# Tuning a nanobody against a DUF2185 domain-containing protein

This site on a DUF2185 domain-containing protein from Pseudomonadota posed a mixed chemical problem: hydrophobic strand residues lay among polar and charged groups, many of them acidic. A binder had to cover the greasy surface without stripping water from charges that it could not then pair.

The target sequence: MEKWTFPDPPNVAVFLDRGIVTRGDWIAYVSHDDDDGAWQFHTSETGPVDEGDAMIVSLQSVLRRDESLLALADLPEGWHAWRTSKSSPWQRAKSRPASSNDNE

The starting nanobody (VHH): QVQLQESGGGLVQPGGSLRLSCAASGFNLSDHNLYWVRQAPEKGLEWVSTIDHKSGTTYYKDSVKGRFTVSRDNAKNTLYLQMNSLKPEDAAQYYCARARWGRPRGNKPKYRGQGTQVTVSS

Structure prediction before any mutation:
């Protein structure tokens, strides 16, 4: 009888970097996108991403891999979160206003 | 120009089958993750299925597992969704789309087609 604290259903489809599954990479960056409500879970890699690294999984499966994500249950659409190590607390900020100003 | 064009929808009886097609142009579908989403009237978009472009591994929403099969034909640059044992709750406008991956960007165009209607008569 797990208490589900996310506003999204446990079976909602989310994007996860496949390295988290295949290599055991830790989750370092999370976005809750404001244009379609999607969640994305990324590794600590900071360079350009390869679209082929995205896999679709259920939100509950991601939480089973990393319980620290429960701290992000209230992360609003248009926000993102990051941490500098697996043991560090999550930092968060709005992503939409800064990332949507015409700086391409 | 990147385009995705869905086809193959129609009216089917419960328990029937349909095969949807998604013809891609302007890019090689083997280089991108593609997914199927659907939208019933007055509802949001619901993810249905995806195929991992690297491994070819397929993923499905739980309610369609065992009934739907996503596949691709790289030579024809076409993605397919075989839908068997159709139920009234499967009725929706079906779209194929390229997955967006990376930082949130407000100016990135979404690549999906106009959709194809699936109707399941009770």

All structures and binding changes here were predicted by computation, not observed in experiments. A script chose the changes and applied them to the parent, meaning the best design so far. Numbering is sequential along each chain rather than by an antibody scheme. Target residues are labelled as such, and all others are the binder's.

## Trial 1: arginine 98 to lysine, tryptophan 101 to valine

Predicted binding deteriorated after these two CDR3 changes. Arg98 had formed a salt bridge with target Glu51. Trp101 had nestled among target Phe15, Leu16, Asp17, Gln40, His42, Val49, Glu51 and Ala54, and hydrogen-bonded to the backbone of target Asp50. The variant could not be placed reliably. Valine was probably too small for that pocket, although neither change was tested alone.

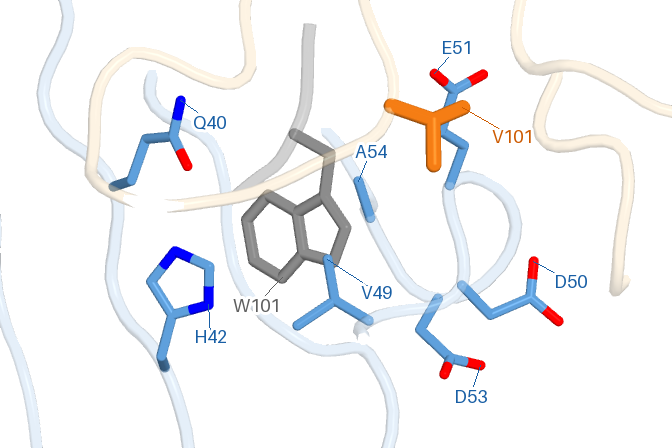
Tryptophan 101 to valine laid onto the parent's pose, with the old side chain gray, the new one orange and target residues, including Gln40, His42 and Glu51, blue. In every panel, a dashed line is a polar contact in that particular model; only those that persist from model to model count as bonds in the text.

## Trial 2: alanine 99 to glutamine, glycine 106 to threonine

The modelled interaction was essentially unaffected by this CDR3 pair, so the parent stayed. Gln99 rested against target Phe15 as alanine had, and position 106 made no lasting contact either way. Elsewhere, Lys54 reached target Gly52 but also approached the like charge of target Arg18.

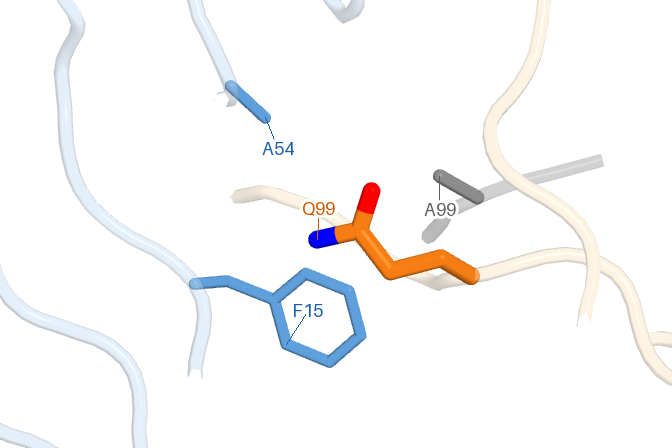
Alanine 99 to glutamine, with target Phe15 and Ala54.

## Trial 3: lysine 54 to asparagine

This CDR2 variant's predicted grip was no tighter or looser than before. Lys54 had paired with target Asp50, whereas asparagine only grazed target Arg18 and Gly52. Asn33 lost its hydrogen bond and Asp52 its salt bridge, while His32 settled against target Glu51. The lost polar links may have been worth little once competition from water was paid for.

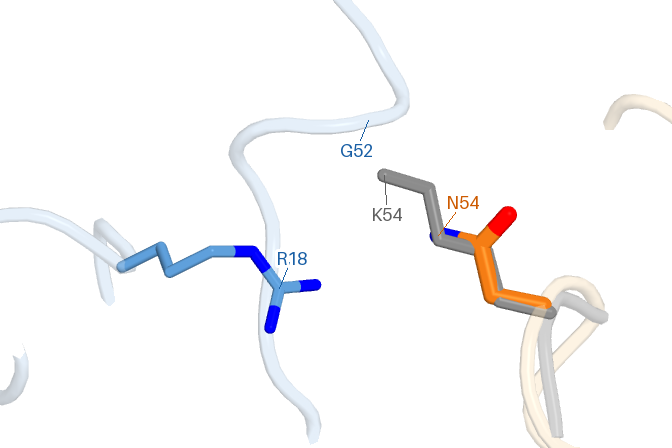
Lysine 54 to asparagine, with target Arg18 and Gly52.

## Trial 4: tryptophan 101 to methionine, glycine 102 to leucine

With these changes, computed affinity fell, and no dependable pose emerged. Methionine is hydrophobic but lacks the broad ring that had occupied the pocket. Leucine added bulk where the Gly102 backbone had hydrogen-bonded to target Gln40. Either could have been responsible.

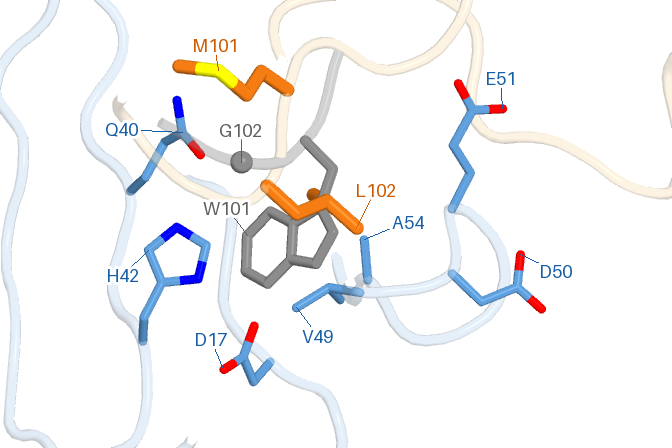
Tryptophan 101 to methionine and glycine 102 to leucine, with target Gln40, His42 and Val49.

## Trial 5: tryptophan 101 to lysine

Against tryptophan 101 to lysine, the parent was predicted to remain the better binder. This change alone left the binding mode uncertain. Despite the acidic residues around the pocket, a flexible positive chain apparently could not replace the indole's packing.

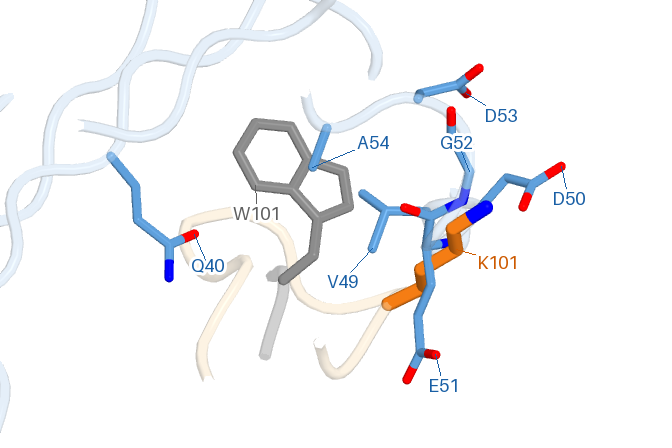
Tryptophan 101 to lysine laid onto the parent's pose, with target Val49, Asp50 and Glu51.

## Trial 6: tryptophan 101 to arginine

Next came tryptophan 101 to arginine, and predicted affinity worsened. Arginine offers a flat, hydrogen-bonding group, yet it gave no convincing complex. The pocket beside target Phe15 and Val49 seemed to need a large nonpolar face as well.

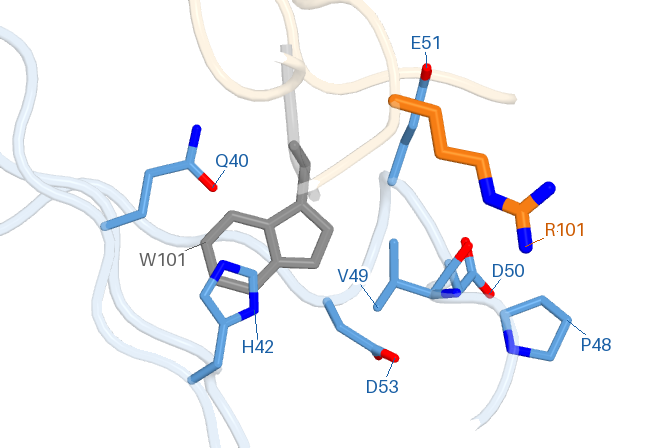
Tryptophan 101 to arginine laid onto the parent's pose, with target His42, Val49 and Asp50.

## Trial 7: aspartate 52 to glutamine

Modelled binding remained comparable after aspartate 52 to glutamine. This CDR2 residue traded its salt bridge with target Arg18 for packing against target Ile56. The pose shifted, separating Asn33 from the backbone of target Ala54 and breaking the Arg98 bridge to target Glu51. The contacts did not explain why this cost so little.

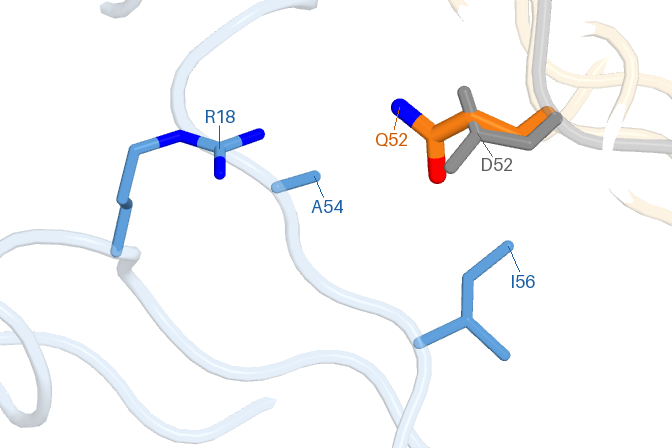
Aspartate 52 to glutamine, with target Arg18, Ala54 and Ile56.

## Trial 8: histidine 53 to serine, lysine 54 to arginine, tryptophan 101 to glutamate

The predicted interaction suffered under these changes, and the variant's placement was unresolved. His53 had leaned on target Gly52, and Lys54 had paired with target Asp50. Glutamate at 101 was the likeliest cause, since it removed the ring and brought negative charge to acidic surroundings, but it was not isolated.

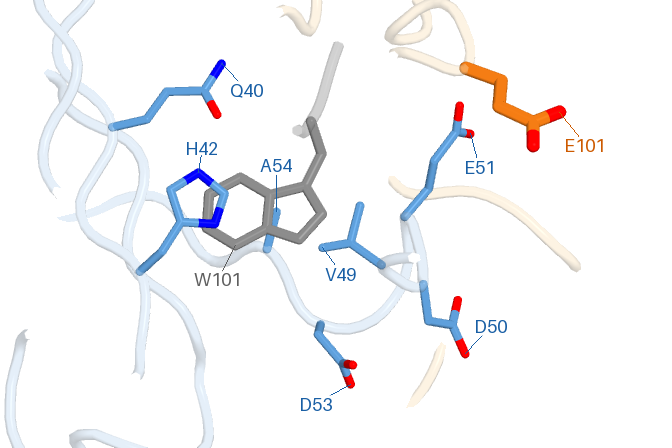
Tryptophan 101 to glutamate laid onto the parent's pose, with target Asp50, Glu51 and Asp53.

## Trial 9: lysine 54 to asparagine, alanine 99 to tyrosine, tryptophan 101 to arginine

This variant's computed grip was looser than before, with no trustworthy pose to inspect. Asn54 alone had been tolerated and Arg101 alone had not, so losing the tryptophan was probably explanation enough. An aromatic at 99, beside target Phe15, did not rescue it.

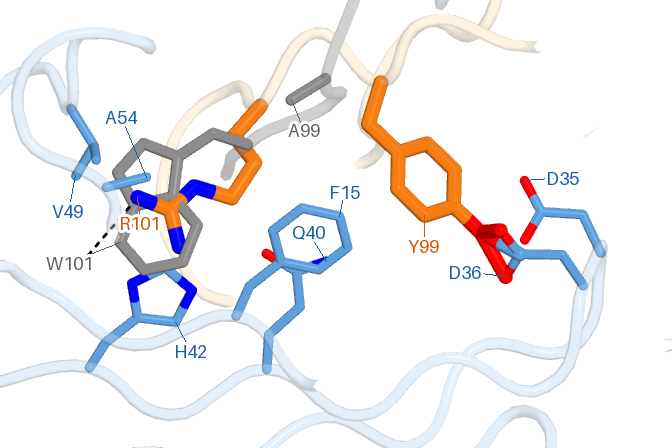
Tryptophan 101 to arginine and alanine 99 to tyrosine, with target Phe15, Gln40 and His42.

## Trial 10: alanine 99 to tyrosine

With alanine 99 to tyrosine alone, expected affinity stayed about where it was. Tyrosine kept the contact with target Phe15 and reached target Ala38, while His32 packed against target Glu51. There appeared to be room for a ring here but no reward for it.

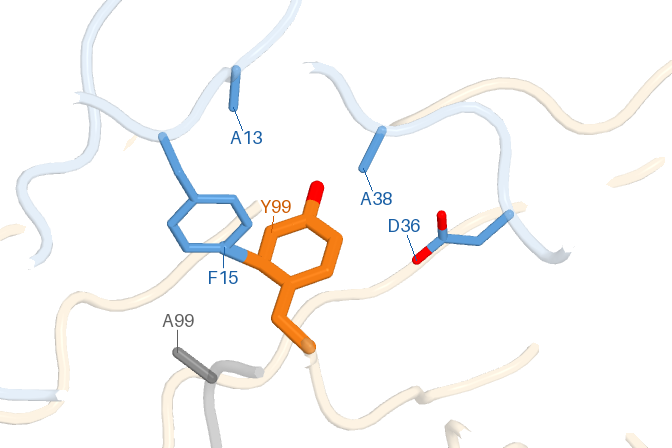
Alanine 99 to tyrosine, with target Phe15 and Ala38.

## Trial 11: glycine 102 to leucine, arginine 103 to glutamine

Set against this pair, the parent was still the better binder in the predictions. Gly102 had bonded through its backbone to target Gln40, while Arg103 had only brushed target Thr46. The variant found no well-defined pose. Leucine may have crowded or reshaped the loop, though the glutamine could not be cleared.

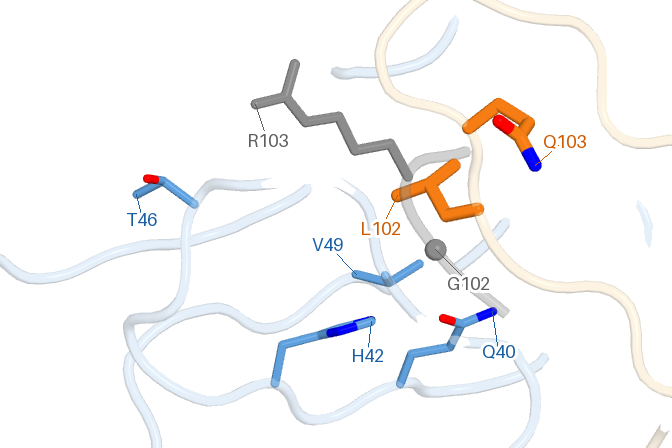
Glycine 102 to leucine and arginine 103 to glutamine laid onto the parent's pose, with target Gln40 and Thr46.

## Trial 12: asparagine 33 to phenylalanine, glycine 102 to glutamine, asparagine 107 to isoleucine

These three changes went in together, and predicted affinity worsened. Asn33 in CDR1 had hydrogen-bonded to the backbone of target Ala54, and Asn107 had no stable partner. Like the other variants lacking Gly102, this one could not be positioned with confidence. That cast suspicion on position 102, although phenylalanine might also have been too bulky at 33.

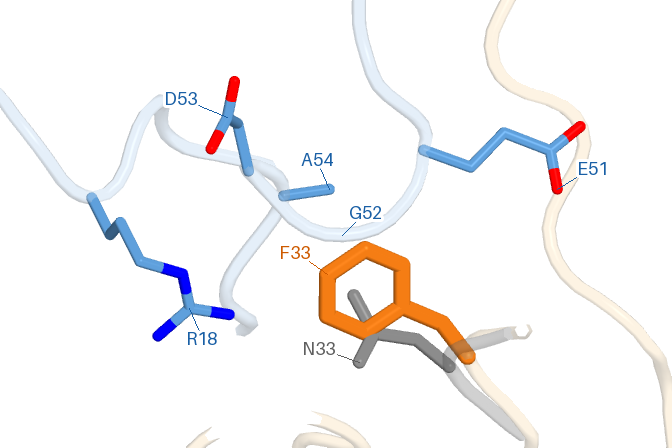
Asparagine 33 to phenylalanine laid onto the parent's pose, with target Arg18, Gly52 and Ala54.

## Trial 13: proline 109 to lysine

Predicted binding improved after proline 109 to lysine, and this variant replaced the starting design as parent. Neither residue held a contact with the target, but His32 gained packing against target Glu51, and Lys54 against target Gly52. The contacts gave no direct explanation. Removing proline may have relaxed CDR3, or the added positive charge may have suited the acidic target.

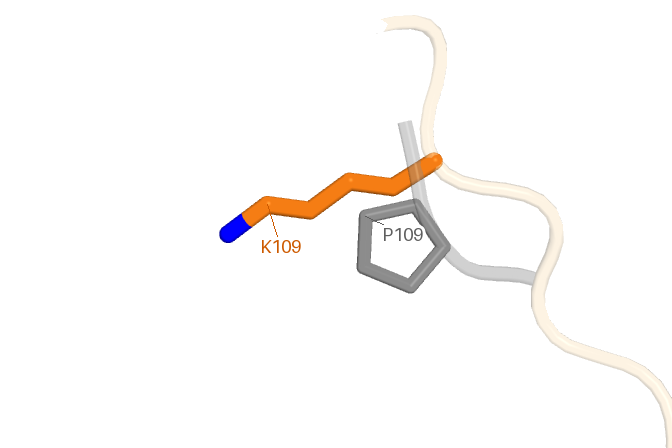
Proline 109 to lysine, with no target residue near enough to draw.

## Trial 14: tyrosine 59 to leucine, lysine 108 to serine

The modelled interaction benefited from these changes, and both were carried forward. In the parent, Tyr59 of CDR2 had lain against target Ile56 and hydrogen-bonded to its backbone. Leucine instead touched target Ala13 and Val57, and Thr50 also reached target Ala13. Lys108 had skimmed target Asp34, whereas Ser108 had no persistent contact in this model. A compact aliphatic side chain plausibly suited the hydrophobic strands, but the credit could not be divided.

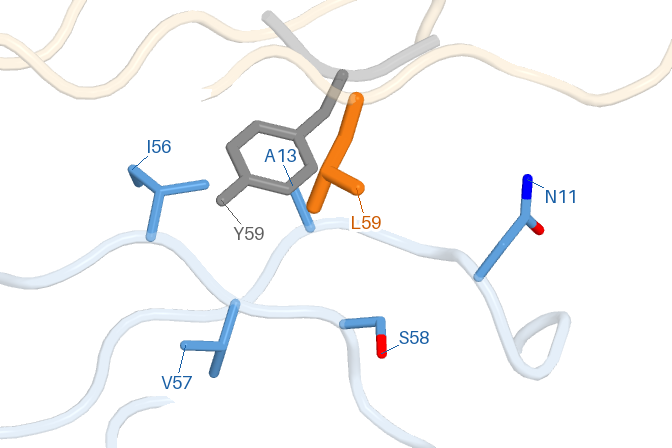
Tyrosine 59 to leucine, with target Ala13, Ile56 and Val57.

## Trial 15: histidine 32 to tyrosine, asparagine 33 to leucine, alanine 99 to proline

This variant's predicted grip was tighter than before, making it the parent. Leu33 gave up asparagine's hydrogen bond but extended its packing from target Phe15 and Ile56 to include target Ala54 and Met55. Tyr32 stayed against target Glu51, and Pro99 against target Phe15.

Nearby, Tyr35 met target Phe15 and Ile56, and His53 hydrogen-bonded to the backbone of target Gly52. Trp47, Thr50 and Asp52 lost links to target Val12, Ala13 and Ile56, respectively. Fuller hydrophobic coverage, perhaps helped by a stiffer CDR3, could explain the gain, which belonged to the three changes jointly.

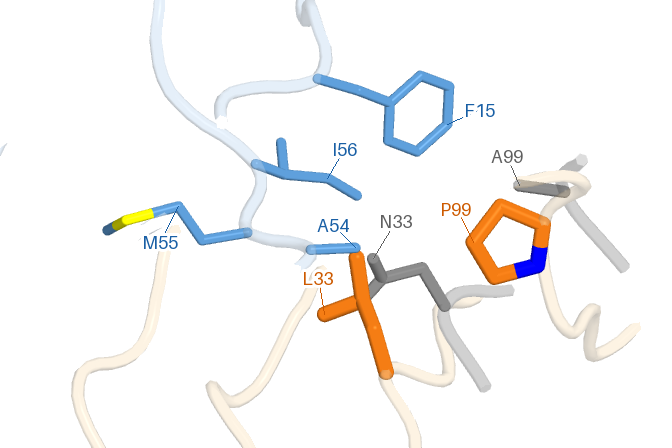
Asparagine 33 to leucine and alanine 99 to proline, with target Phe15, Ala54, Met55 and Ile56.

## Trial 16: lysine 54 to arginine, serine 55 to threonine

With this CDR2 pair, computed affinity held roughly level, and the parent was kept. Lys54 had rested on target Arg18. Arginine added salt bridges to target Asp50 and Asp53, plus packing and a hydrogen bond at target Gly52, but its charge sat close to target Arg18, possibly cancelling the benefit. Thr55 came just within reach of target Arg18, and Pro104 gained a backbone hydrogen bond with target Ala98.

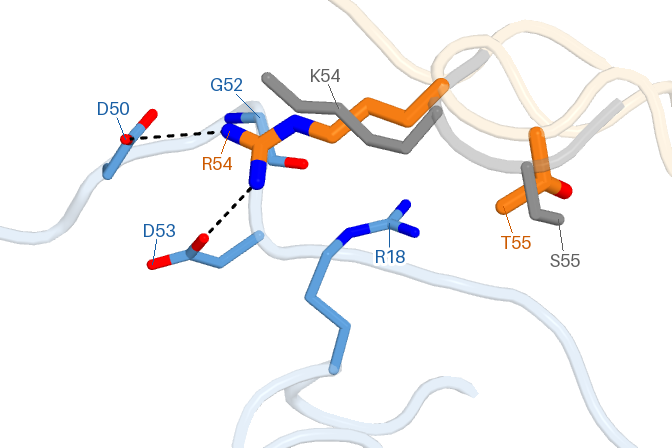
Lysine 54 to arginine and serine 55 to threonine, with target Arg18, Asp50, Gly52 and Asp53.

## Trial 17: leucine 29 to isoleucine, aspartate 31 to asparagine, arginine 105 to glutamate

With these changes made, the parent was merely matched in predicted binding. Position 29 stayed off the interface, position 31 remained at its fringe near target Gly52, and Glu105 lost the contact that arginine had made with target Arg96. Their peripheral locations probably explained why even a charge reversal was tolerated.

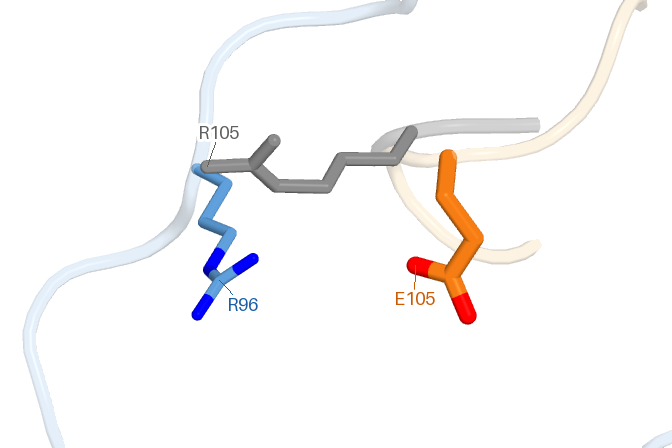
Arginine 105 to glutamate, with target Arg96.

## Trial 18: lysine 54 to arginine

Lysine 54 to arginine was then tried alone, and predicted affinity was maintained. Arginine again bridged to target Asp50 and Asp53 and bonded to the backbone of target Gly52, while lying beside target Arg18. Repulsion and the cost of shedding water may have offset the new bonds. The parent kept its lysine.

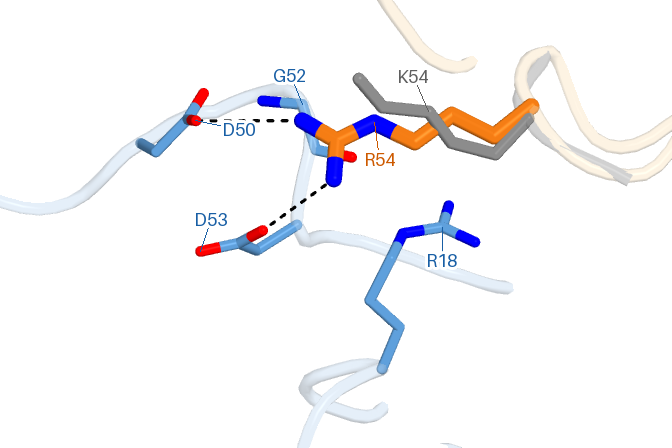
Lysine 54 to arginine, with target Arg18, Asp50, Gly52 and Asp53.

## Trial 19: asparagine 28 to threonine, histidine 53 to leucine, lysine 54 to arginine

Predicted binding deteriorated sharply after these changes. Leu53 lost both the packing and the hydrogen bond that histidine had made at target Gly52. Arg54, still near target Arg18, now bonded to the backbones of target Glu51 and Ala54. The Asp52 bridge to target Arg18 broke, Leu33 left target Met55, Tyr35 moved from target Ile56 to target Asp36, and Trp47 met target Asn11.

Because Arg54 alone had been neutral and position 28 made no lasting contact, losing His53 was the likeliest cause, though a combined effect remained possible.

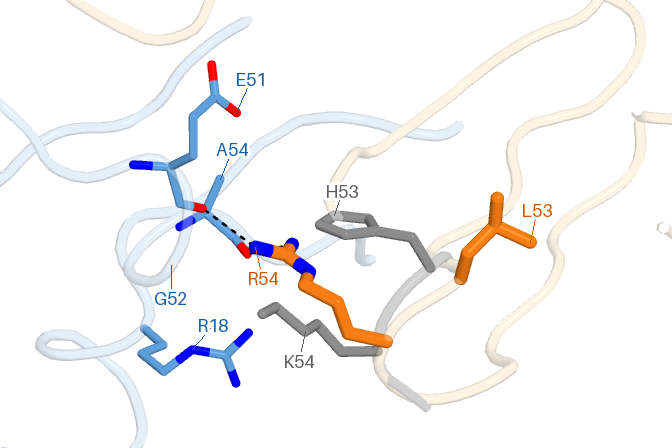
Histidine 53 to leucine and lysine 54 to arginine, with target Arg18, Glu51, Gly52 and Ala54.

## The resulting design

The best design came from trial 15 and was predicted to bind far better than the start. It carried histidine 32 to tyrosine, asparagine 33 to leucine, tyrosine 59 to leucine, alanine 99 to proline, lysine 108 to serine and proline 109 to lysine.

Its sequence: QVQLQESGGGLVQPGGSLRLSCAASGFNLSDYLLYWVRQAPEKGLEWVSTIDHKSGTTLYKDSVKGRFTVSRDNAKNTLYLQMNSLKPEDAAQYYCARPRWGRPRGNSKKYRGQGTQVTVSS

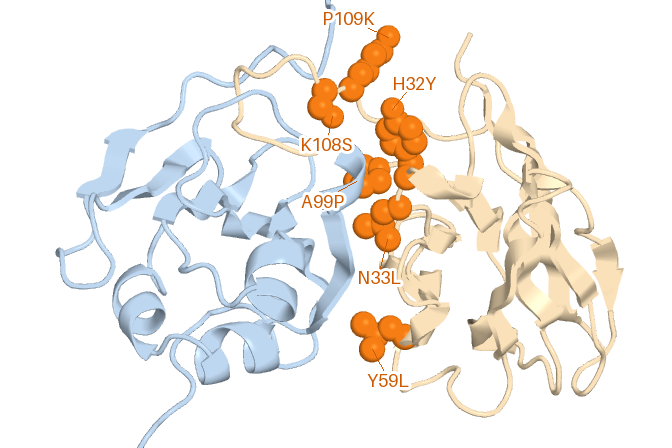
The whole final complex, with the target pale blue, the binder pale orange and side chains that differ from the start as orange spheres.

## What this target wants from a binder

The predictions favored tryptophan at 101, filling the pocket around target Phe15, His42 and Val49. Every variant without it fared worse. The same held for Gly102, whose backbone bonded to target Gln40, although it was never changed alone.

Over the strand surface of target Ala13, Phe15 and Ala54 to Val57, they favored nonpolar coverage: leucines at 33 and 59, supported by Tyr35, Trp47, Thr50 and Pro99. The leucines and proline arrived in combinations, so their individual value remained inferred. The only isolated gain, lysine for proline at 109, needed no direct contact.

Around that core, the favored design paired Arg98, Arg100 and Lys110 with target Glu51, Asp33 and Asp36, respectively. Tyr32 and, in the final model, Ser108 also met target Glu51, while His53 held target Gly52 and seemed worth keeping as a hydrogen-bonding ring. Positions 52, 54 and 99 tolerated alternatives.

The predictions argued against small or charged residues at 101, bulk at 102 and probably an aliphatic residue at 53. They also gave no reward for extra salt bridges from 54, where a positive side chain had to sit beside target Arg18.